An arginine on a helix of the target, an Lrp/AsnC ligand binding domain-containing protein, stands out at this site: in the starting model it both forms a salt bridge with a binder aspartate and hydrogen-bonds to the binder's backbone. Every structure and binding effect described here is computed, not measured.

The target sequence: MTPAPGPGLRLVTSPAHPAGSPPLRAVARVRSGPARLDFEQLAARIPAVQWGLALAGDADLELHLACRDPQELREVVATLRRAGAAGVQVELVLRTLLPAAAAPSTVLPARSTVA

The starting design, an 88-residue minibinder: HNRPRRPLLRTEARDDNGRLRGTLTMFAEEDGASYEANVGGRPIRDVLIRIDDDENGLSVDVAADVRSPDERRIVDALAMLQARWLPQ

Predicted structure:
């Protein structure tokens, strides 16, 4: 009989000990349900919301979040769903990118001095 | 370079004999977060996880540099459990 993957796996998640870390940044794309979602009301209820965009596509809003930890991110998604979002898609921010015009620091001399 | 990264969540998959078959760790970074996975002792690179919550329920989409169906299965199971663990 072919071996079935997975029946013998046990999975456990444990929190690591967080050490006052910087915020967990994420982007949430929100599709409204029958009732229109109001960005200002959402931002008032959800402290993690830093700023947002109103979009013309499938998602109505794009929210940029800063959460203390993954639990707060889950709570934000739940709050959006309870507020009437028909769908919420979330991605973590890996890093902030700068425009290509930012020069490598080794190329730039020290800050100019004034005589 | 040698600064220890701060783990936020760690998920382990073990077989019935307690042997570790895979791990997924979420790390805090200076301006974001990253994932590291390992399956059968092989590091899995380029792990990205998208979480969707809609009328069909919770799902995850995991992009990762896997090389076998077994690696795919274990990575996906780790990611789903980690996404569900968040209220714990």
């Amino acid at each position: 009989m072919t071996p079935a993957p997975g029946p013998g796996l046990r999975l456990v998640t444990s929190p690591a000990h967080p050490a006052g870390s910087p915020p967990l940044r994420a982007v949430a794309r929100v599709r409204s349900g029958p009732a229109r979602l109001d960005f200002e009301q959402l931002a008032a209820r959800i402290p993690a919301v830093q700023w947002g965009l109103a979009l013309a596509g499938d998602a109505d809003l794009e929210l940029h979040l800063a959460c203390r930890d993954p639990q707060e991110l889950r709570e934000v998604v739940a709050t959006l769903r309870r507020a009437g979002a028909a769908g919420v898609q979330v991605e973590l921010v890996l890093r902030t990118l700068l425009p290509a015009a930012a020069a490598p620091s080794t190329v730039l001399p020290a800050r100019s001095t004034v005589a | 370079h040698n600064r220890p990264r701060r783990p936020l969540l760690r998920t382990e998959a073990r077989d019935d004999n307690g042997r570790l078959r895979g791990t997924l760790t979420m790390f805090a970074e200076e301006d974001g977060a990253s994932y590291e996975a390992n399956v059968g002792g092989r590091p899995i690179r380029d792990v990205l996880i998208r979480i969707d919550d809609d009328e069909n329920g919770l799902s995850v989409d995991v992009a990762a540099d896997v090389r076998s169906p077994d690696e795919r299965r274990i990575v996906d199971a780790l990611a789903m459990l980690q996404a569900r663990w968040l209220p714990q």

The binder's first strand pairs with the target backbone from Arg10 to Ala16, while its third and fifth strands meet the target between Val88 and Leu94. Its helix lies against target Leu11, Thr13, Pro15 and Pro70. Each round makes one replacement in the baseline, the best design up to that point.

## Round 1: Ala33Asp

Binder Ala33, on the third strand, rests against target Leu92 and shares a backbone hydrogen bond with Val93. Introduced into the binder, Ala33Asp gives a predicted affinity that is compromised, and the starting design remains the baseline.

The variant cannot be placed reliably on the target, so there are no new contacts to read. Plausibly, a carboxylate is costly to bury beside a leucine, where the paired backbones leave little room.

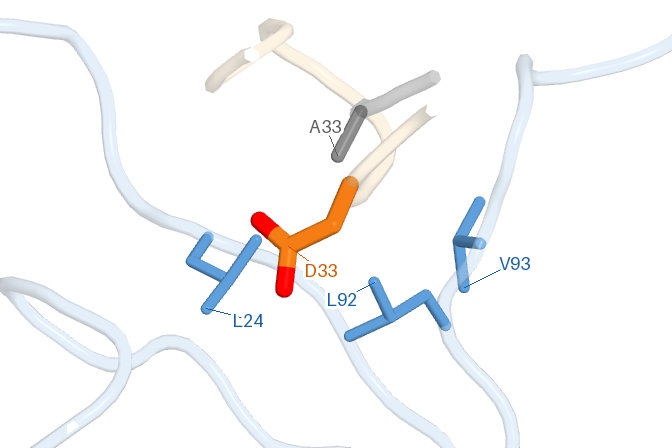
Ala33Asp, with the variant laid onto the earlier pose, showing the old side chain in gray, the new one in orange and target Leu24, Leu92 and Val93 in blue. These views use one predicted model apiece and draw its polar contacts as dashes; only those that persist from model to model count as bonds in the text.

## Round 2: Pro87Phe

Pro87, at the end of the binder's helix, only grazes target Arg74. Against this target, Pro87Phe is computed to be highly favorable, and the variant becomes the baseline.

The phenyl ring settles against target Val77, Val88 and Val90, and the residue's backbone hydrogen-bonds to Arg81. Nearby, binder Trp85 gains contact with target Pro70 and Arg74. Binder Arg50 loses its salt bridge to target Glu91, and binder Leu78 its packing against target Leu11. Covering a valine patch that proline leaves untouched probably outweighs those losses, though removing proline's backbone constraint may also help.

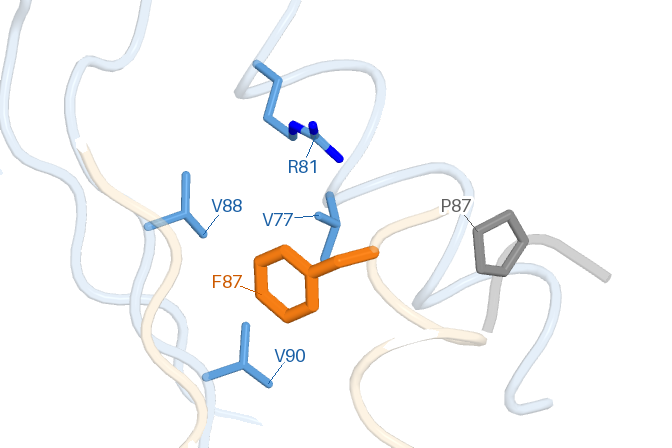
Pro87Phe with target Val77, Arg81, Val88 and Val90, the old binder laid onto the new pose.

## Round 3: Glu29Leu

Glu29, on the binder's second strand, brushes target Pro22 and Leu94. One would expect the Glu29Leu variant to bind about as tightly as the baseline, and it is not kept.

Leucine makes the same glancing contacts, while binder Asp16 slips off target Pro7 and the backbone of binder Asp31 loses its hydrogen bond to target Arg25. The side chain seems too far away for added hydrophobicity to pay.

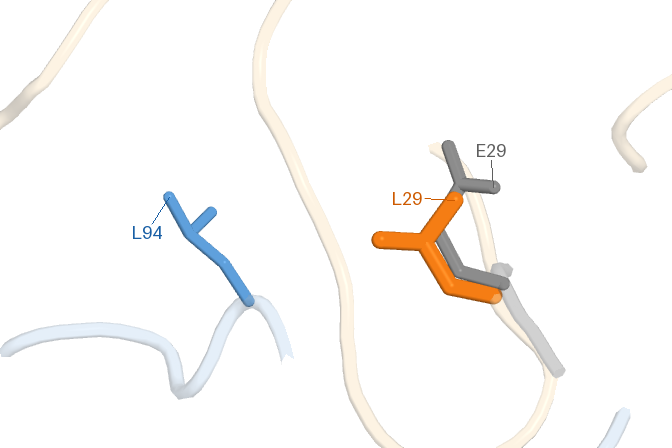
Glu29Leu beside target Leu94.

## Round 4: Ala28Gln

Next door, binder Ala28 sits just within reach of target Ser21 and Pro22. For the modelled complex, Ala28Gln is a roughly affinity-neutral change, so alanine stays.

Glutamine lies against target Pro22 and hydrogen-bonds to its backbone, but the pose shifts. Contacts appear with target His17 and Leu11, while binder Leu9 leaves target Pro15 and the first strand loses backbone bonds to target Val12 and Ser14. The gains appear to be paid for in strand pairing.

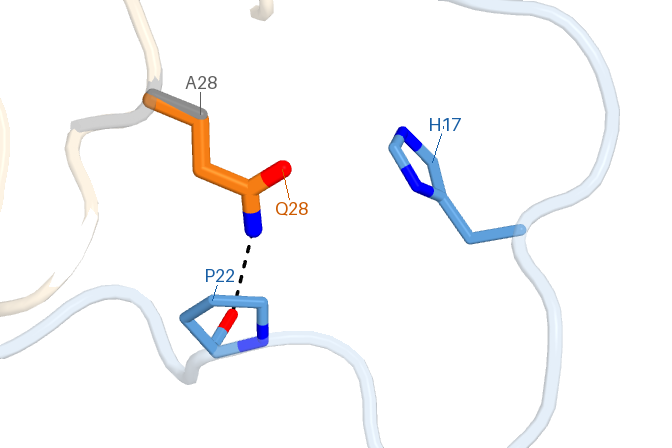
Ala28Gln with target His17 and Pro22, the old binder laid onto the new pose.

## Round 5: Glu12Trp

Binder Glu12, in the first strand, pairs through its backbone with target Val12. The Glu12Trp variant is predicted to bind about as strongly as the baseline, which stands.

Tryptophan preserves the pairing and leans on target Ser14, while binder Asp16 loses touch with target Pro7. A large ring on a small polar residue probably buries little useful surface.

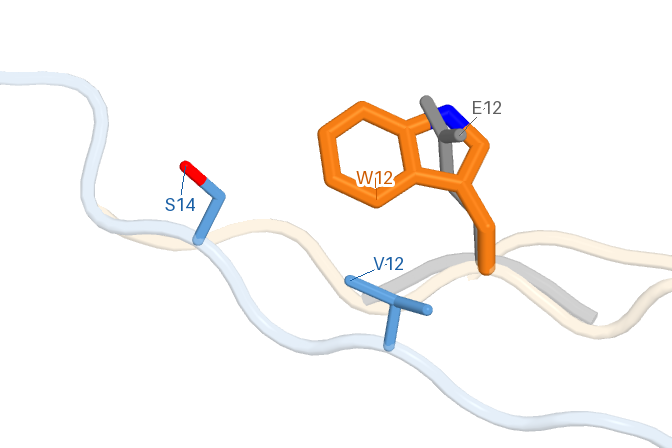
Glu12Trp opposite target Val12 and Ser14.

## Round 6: Arg6Tyr

Arg6, early in the binder's first strand, makes only light contact with target Ala19 and Ser21 in the baseline. Carrying Arg6Tyr, the design is predicted to be a stronger binder, and it becomes the new baseline.

Tyrosine lies along the target loop at Pro18, Gly20, Ser21 and Pro22. Binder Leu78 regains target Leu11, although binder Asp31 gives up hydrogen bonds to target Arg25 and Thr96, and binder Asp16 its contact with target Pro7. Aromatic rings stack well on prolines and on the exposed backbone around glycine, which likely explains the gain.

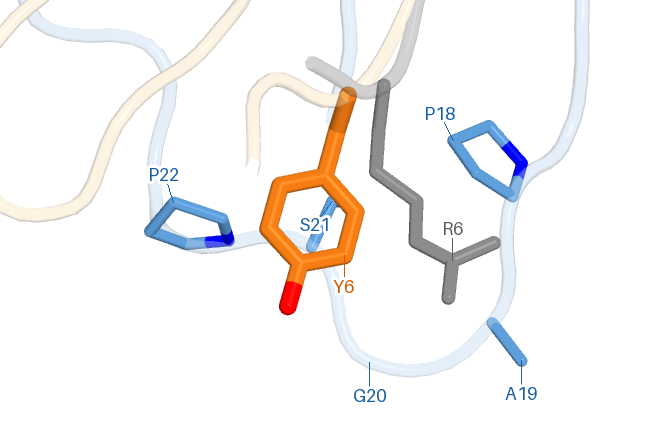
Arg6Tyr with target Pro18, Ala19, Gly20, Ser21 and Pro22.

## Round 7: Asp52Leu

Asp52, on the binder's fifth strand, lies against target Gln89 and hydrogen-bonds to it. With Asp52Leu introduced, computed affinity is essentially conserved, and the baseline is unchanged.

Leucine keeps the packing but cannot make the hydrogen bond, and binder Arg50 moves off target Glu91. The bond may be worth little on balance, as is common when water competes for both partners.

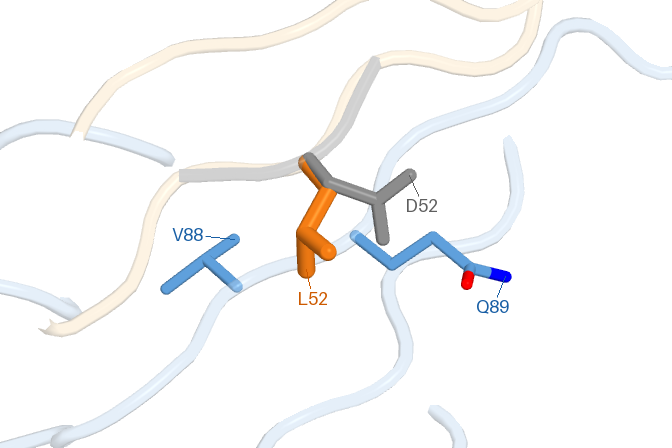
Asp52Leu beside target Val88 and Gln89.

## Round 8: Asp76Asn

Asp76, in the binder's helix, has no lasting contact with the target. Asp76Asn has no appreciable effect on predicted binding and is set aside.

Asparagine does not engage the target either, which suggests that the negative charge here matters little to the interface.

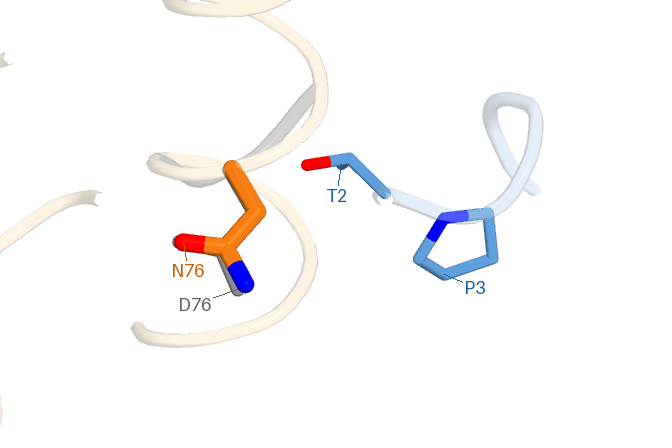
Asp76Asn with target Thr2 and Pro3.

## Round 9: Leu58Arg

Leu58, on the binder's sixth strand, only skims target Thr2. One would expect the Leu58Arg variant to bind more weakly than the baseline, and leucine is retained.

Arginine finds no stable partner on the target, and binder Ala33 actually gains a backbone bond to target Leu94, so the contacts do not explain the loss. Leucine may support the binder's own fold in a way a charged side chain cannot.

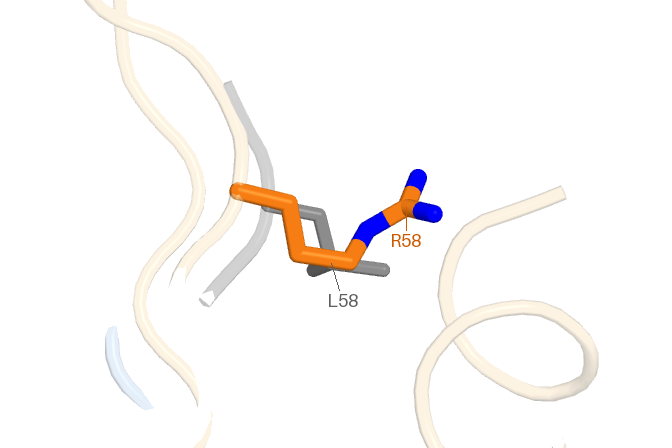
Leu58Arg, with no target residue near enough to be drawn.

## Round 10: Thr11His

Binder Thr11, in the first strand, hydrogen-bonds to target Thr13. In the modelled complex, Thr11His is close to affinity-neutral and is not carried forward.

Histidine still hydrogen-bonds to target Thr13 and also presses against it. Binder Leu86 picks up target Arg74, Val77 and Val90, but binder Ala13 and Leu78 release target Leu11, and binder Leu81 releases target Val12. Packing seems to be redistributed without net benefit.

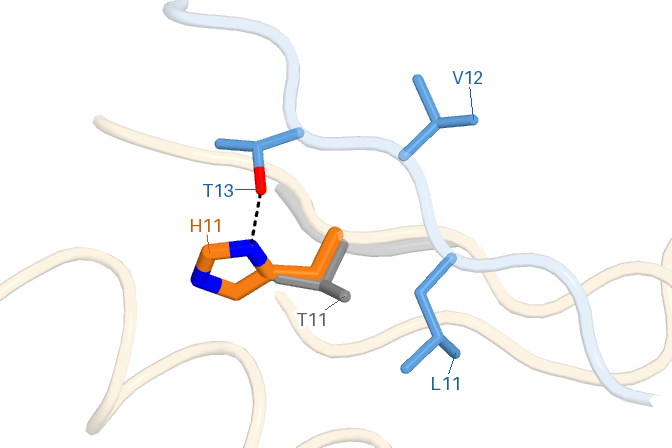
Thr11His opposite target Leu11, Val12 and Thr13.

## Round 11: Trp85Phe

Trp85, in the binder's helix, spans target Thr13, Pro15, Pro70, Gln71 and Arg74, with its backbone hydrogen-bonded to that arginine. The Trp85Phe variant is predicted to bind less strongly, so tryptophan stays.

Phenylalanine holds target Thr13 and Pro15 and keeps the backbone bond, but no longer packs against the target helix. Binder Leu86 takes over from Met26 at target Pro70, and binder Ala33 gains a backbone bond to target Leu94. Meanwhile binder Phe87 loses target Val88, and binder Gln88 its hydrogen bond to target Arg74. The smaller ring apparently cannot bridge strand and helix as the indole does.

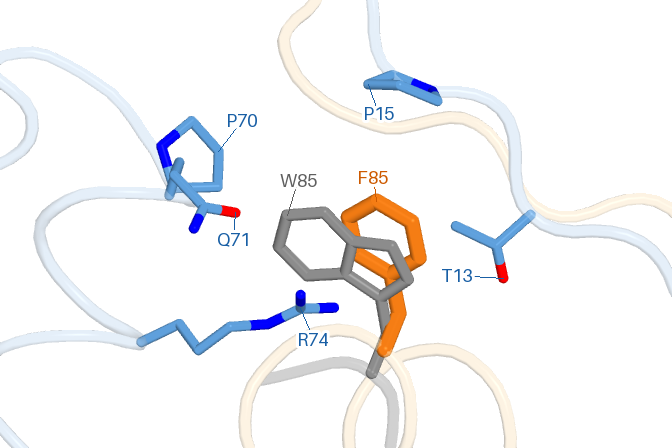
Trp85Phe among target Thr13, Pro15, Pro70, Gln71 and Arg74.

## Round 12: Asp76Ala

Binder Asp76, on the helix and still without a steady target partner, is now cut back to a methyl group. Carrying Asp76Ala, the design is expected to bind much like the baseline, which remains in place.

Alanine makes no lasting contact either. It generally favors helices, but any such benefit does not show in the prediction.

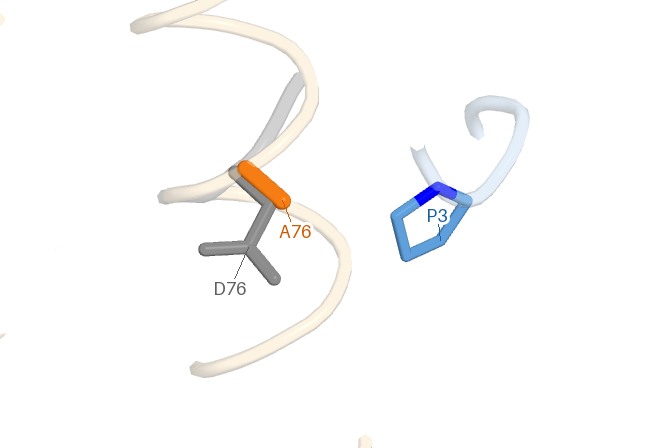
Asp76Ala with target Pro3.

## Round 13: Asp16Gln

Asp16, in the loop after the binder's first strand, rests on target Gly8 and shares a backbone hydrogen bond with it. Introduced into the binder, Asp16Gln leaves predicted affinity about the same and is not adopted.

Glutamine loses the bond and scarcely reaches target Gly8. This end of the pairing can probably fray at little cost.

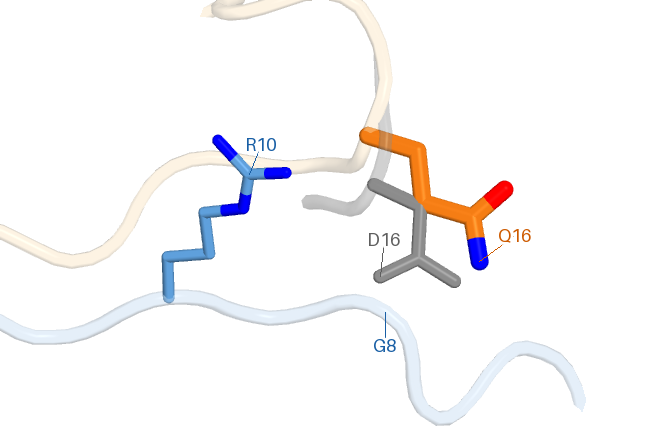
Asp16Gln near target Gly8 and Arg10.

## Round 14: Pro7Leu

Binder Pro7, in the first strand, lightly touches target Ala16 and Pro18. Against the target, Pro7Leu has essentially no computed effect, and proline is kept.

Leucine remains just as marginal, and binder Gln88 loses its hydrogen bond to target Arg74. Although it adjoins binder Tyr6, this position seems poorly placed to cover the target loop.

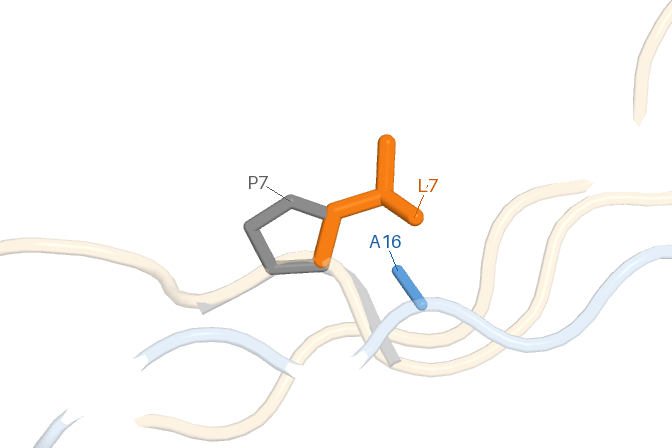
Pro7Leu beside target Ala16.

## Round 15: Asp76Ile

Asp76, which makes no persistent target contact from the binder's helix, gives way to a branched hydrophobe. One would expect the Asp76Ile variant to bind about as tightly as the baseline, so aspartate remains.

Isoleucine also stays unengaged. Asparagine, alanine and isoleucine all behave alike here, most likely because the position lies outside the working interface.

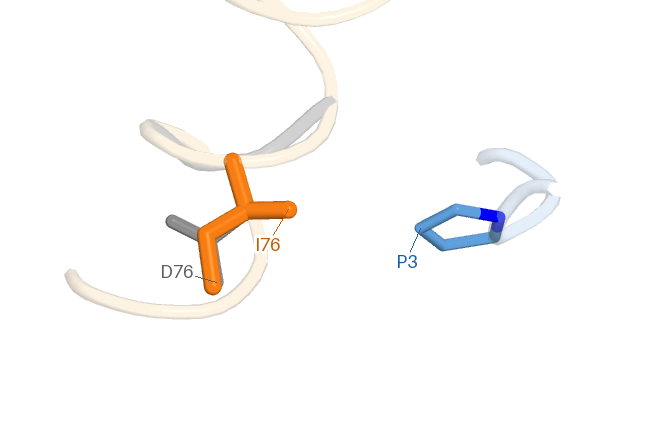
Asp76Ile with target Pro3.

## Round 16: Arg14Tyr

Binder Arg14, in the first strand, pairs backbone to backbone with target Arg10. For the complex, Arg14Tyr is predicted to be a nearly affinity-neutral change, and the baseline holds.

Tyrosine keeps that bond and adds no contact, consistent with a position that works through its main chain.

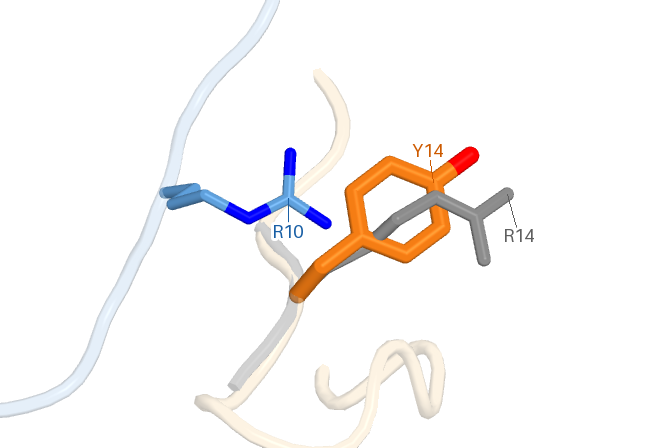
Arg14Tyr opposite target Arg10.

## The resulting design

The best design of the series carries Pro87Phe and Arg6Tyr. It ranks far above the start in predicted binding, and its interface is modelled with confidence.

Its sequence: HNRPRYPLLRTEARDDNGRLRGTLTMFAEEDGASYEANVGGRPIRDVLIRIDDDENGLSVDVAADVRSPDERRIVDALAMLQARWLFQ

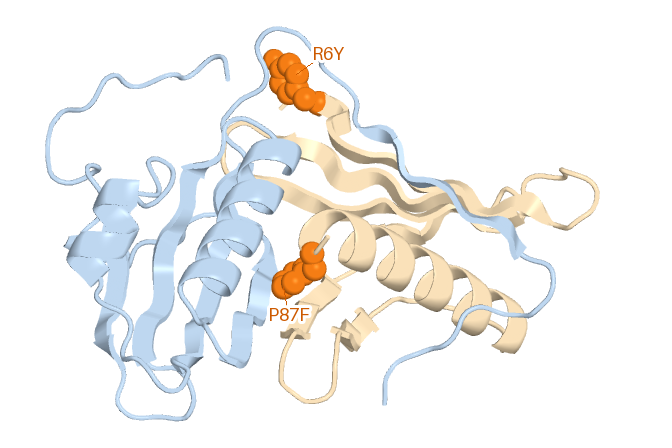
The whole final complex, with the target pale blue, the binder pale orange and the side chains from Arg6Tyr and Pro87Phe as orange spheres.

## What this target wants

The predictions favor a binder that pairs with the target's strands and sets aromatic rings on the nonpolar patches beside them. Binder positions 8, 10, 12 and 14 supply backbone pairing on one side, and 33, 51 and 53 on the other. Where tested, at 12 and 14, the first strand tolerates quite different side chains, whereas position 33 favors small, nonpolar alanine over aspartate. Salt bridges from binder Asp53 to target Arg81 and from binder Glu55 to target Arg31 persist, though no round tests their worth.

The clearest preferences are for phenylalanine at binder position 87, over target Val77, Val88 and Val90; tyrosine at binder position 6, along the target loop from Pro18 to Pro22; and tryptophan at binder position 85, wide enough to reach from target Thr13 and Pro15 to the helix at Pro70 and Arg74.

In the binder, the predictions argue against shrinking Trp85, placing an acid at 33 or exchanging Leu58 for arginine. They offer no clear reward for hydrophobic side chains at 7, 29 or 76, which hardly reach the target, or for a new hydrogen bond that comes at the expense of strand pairing.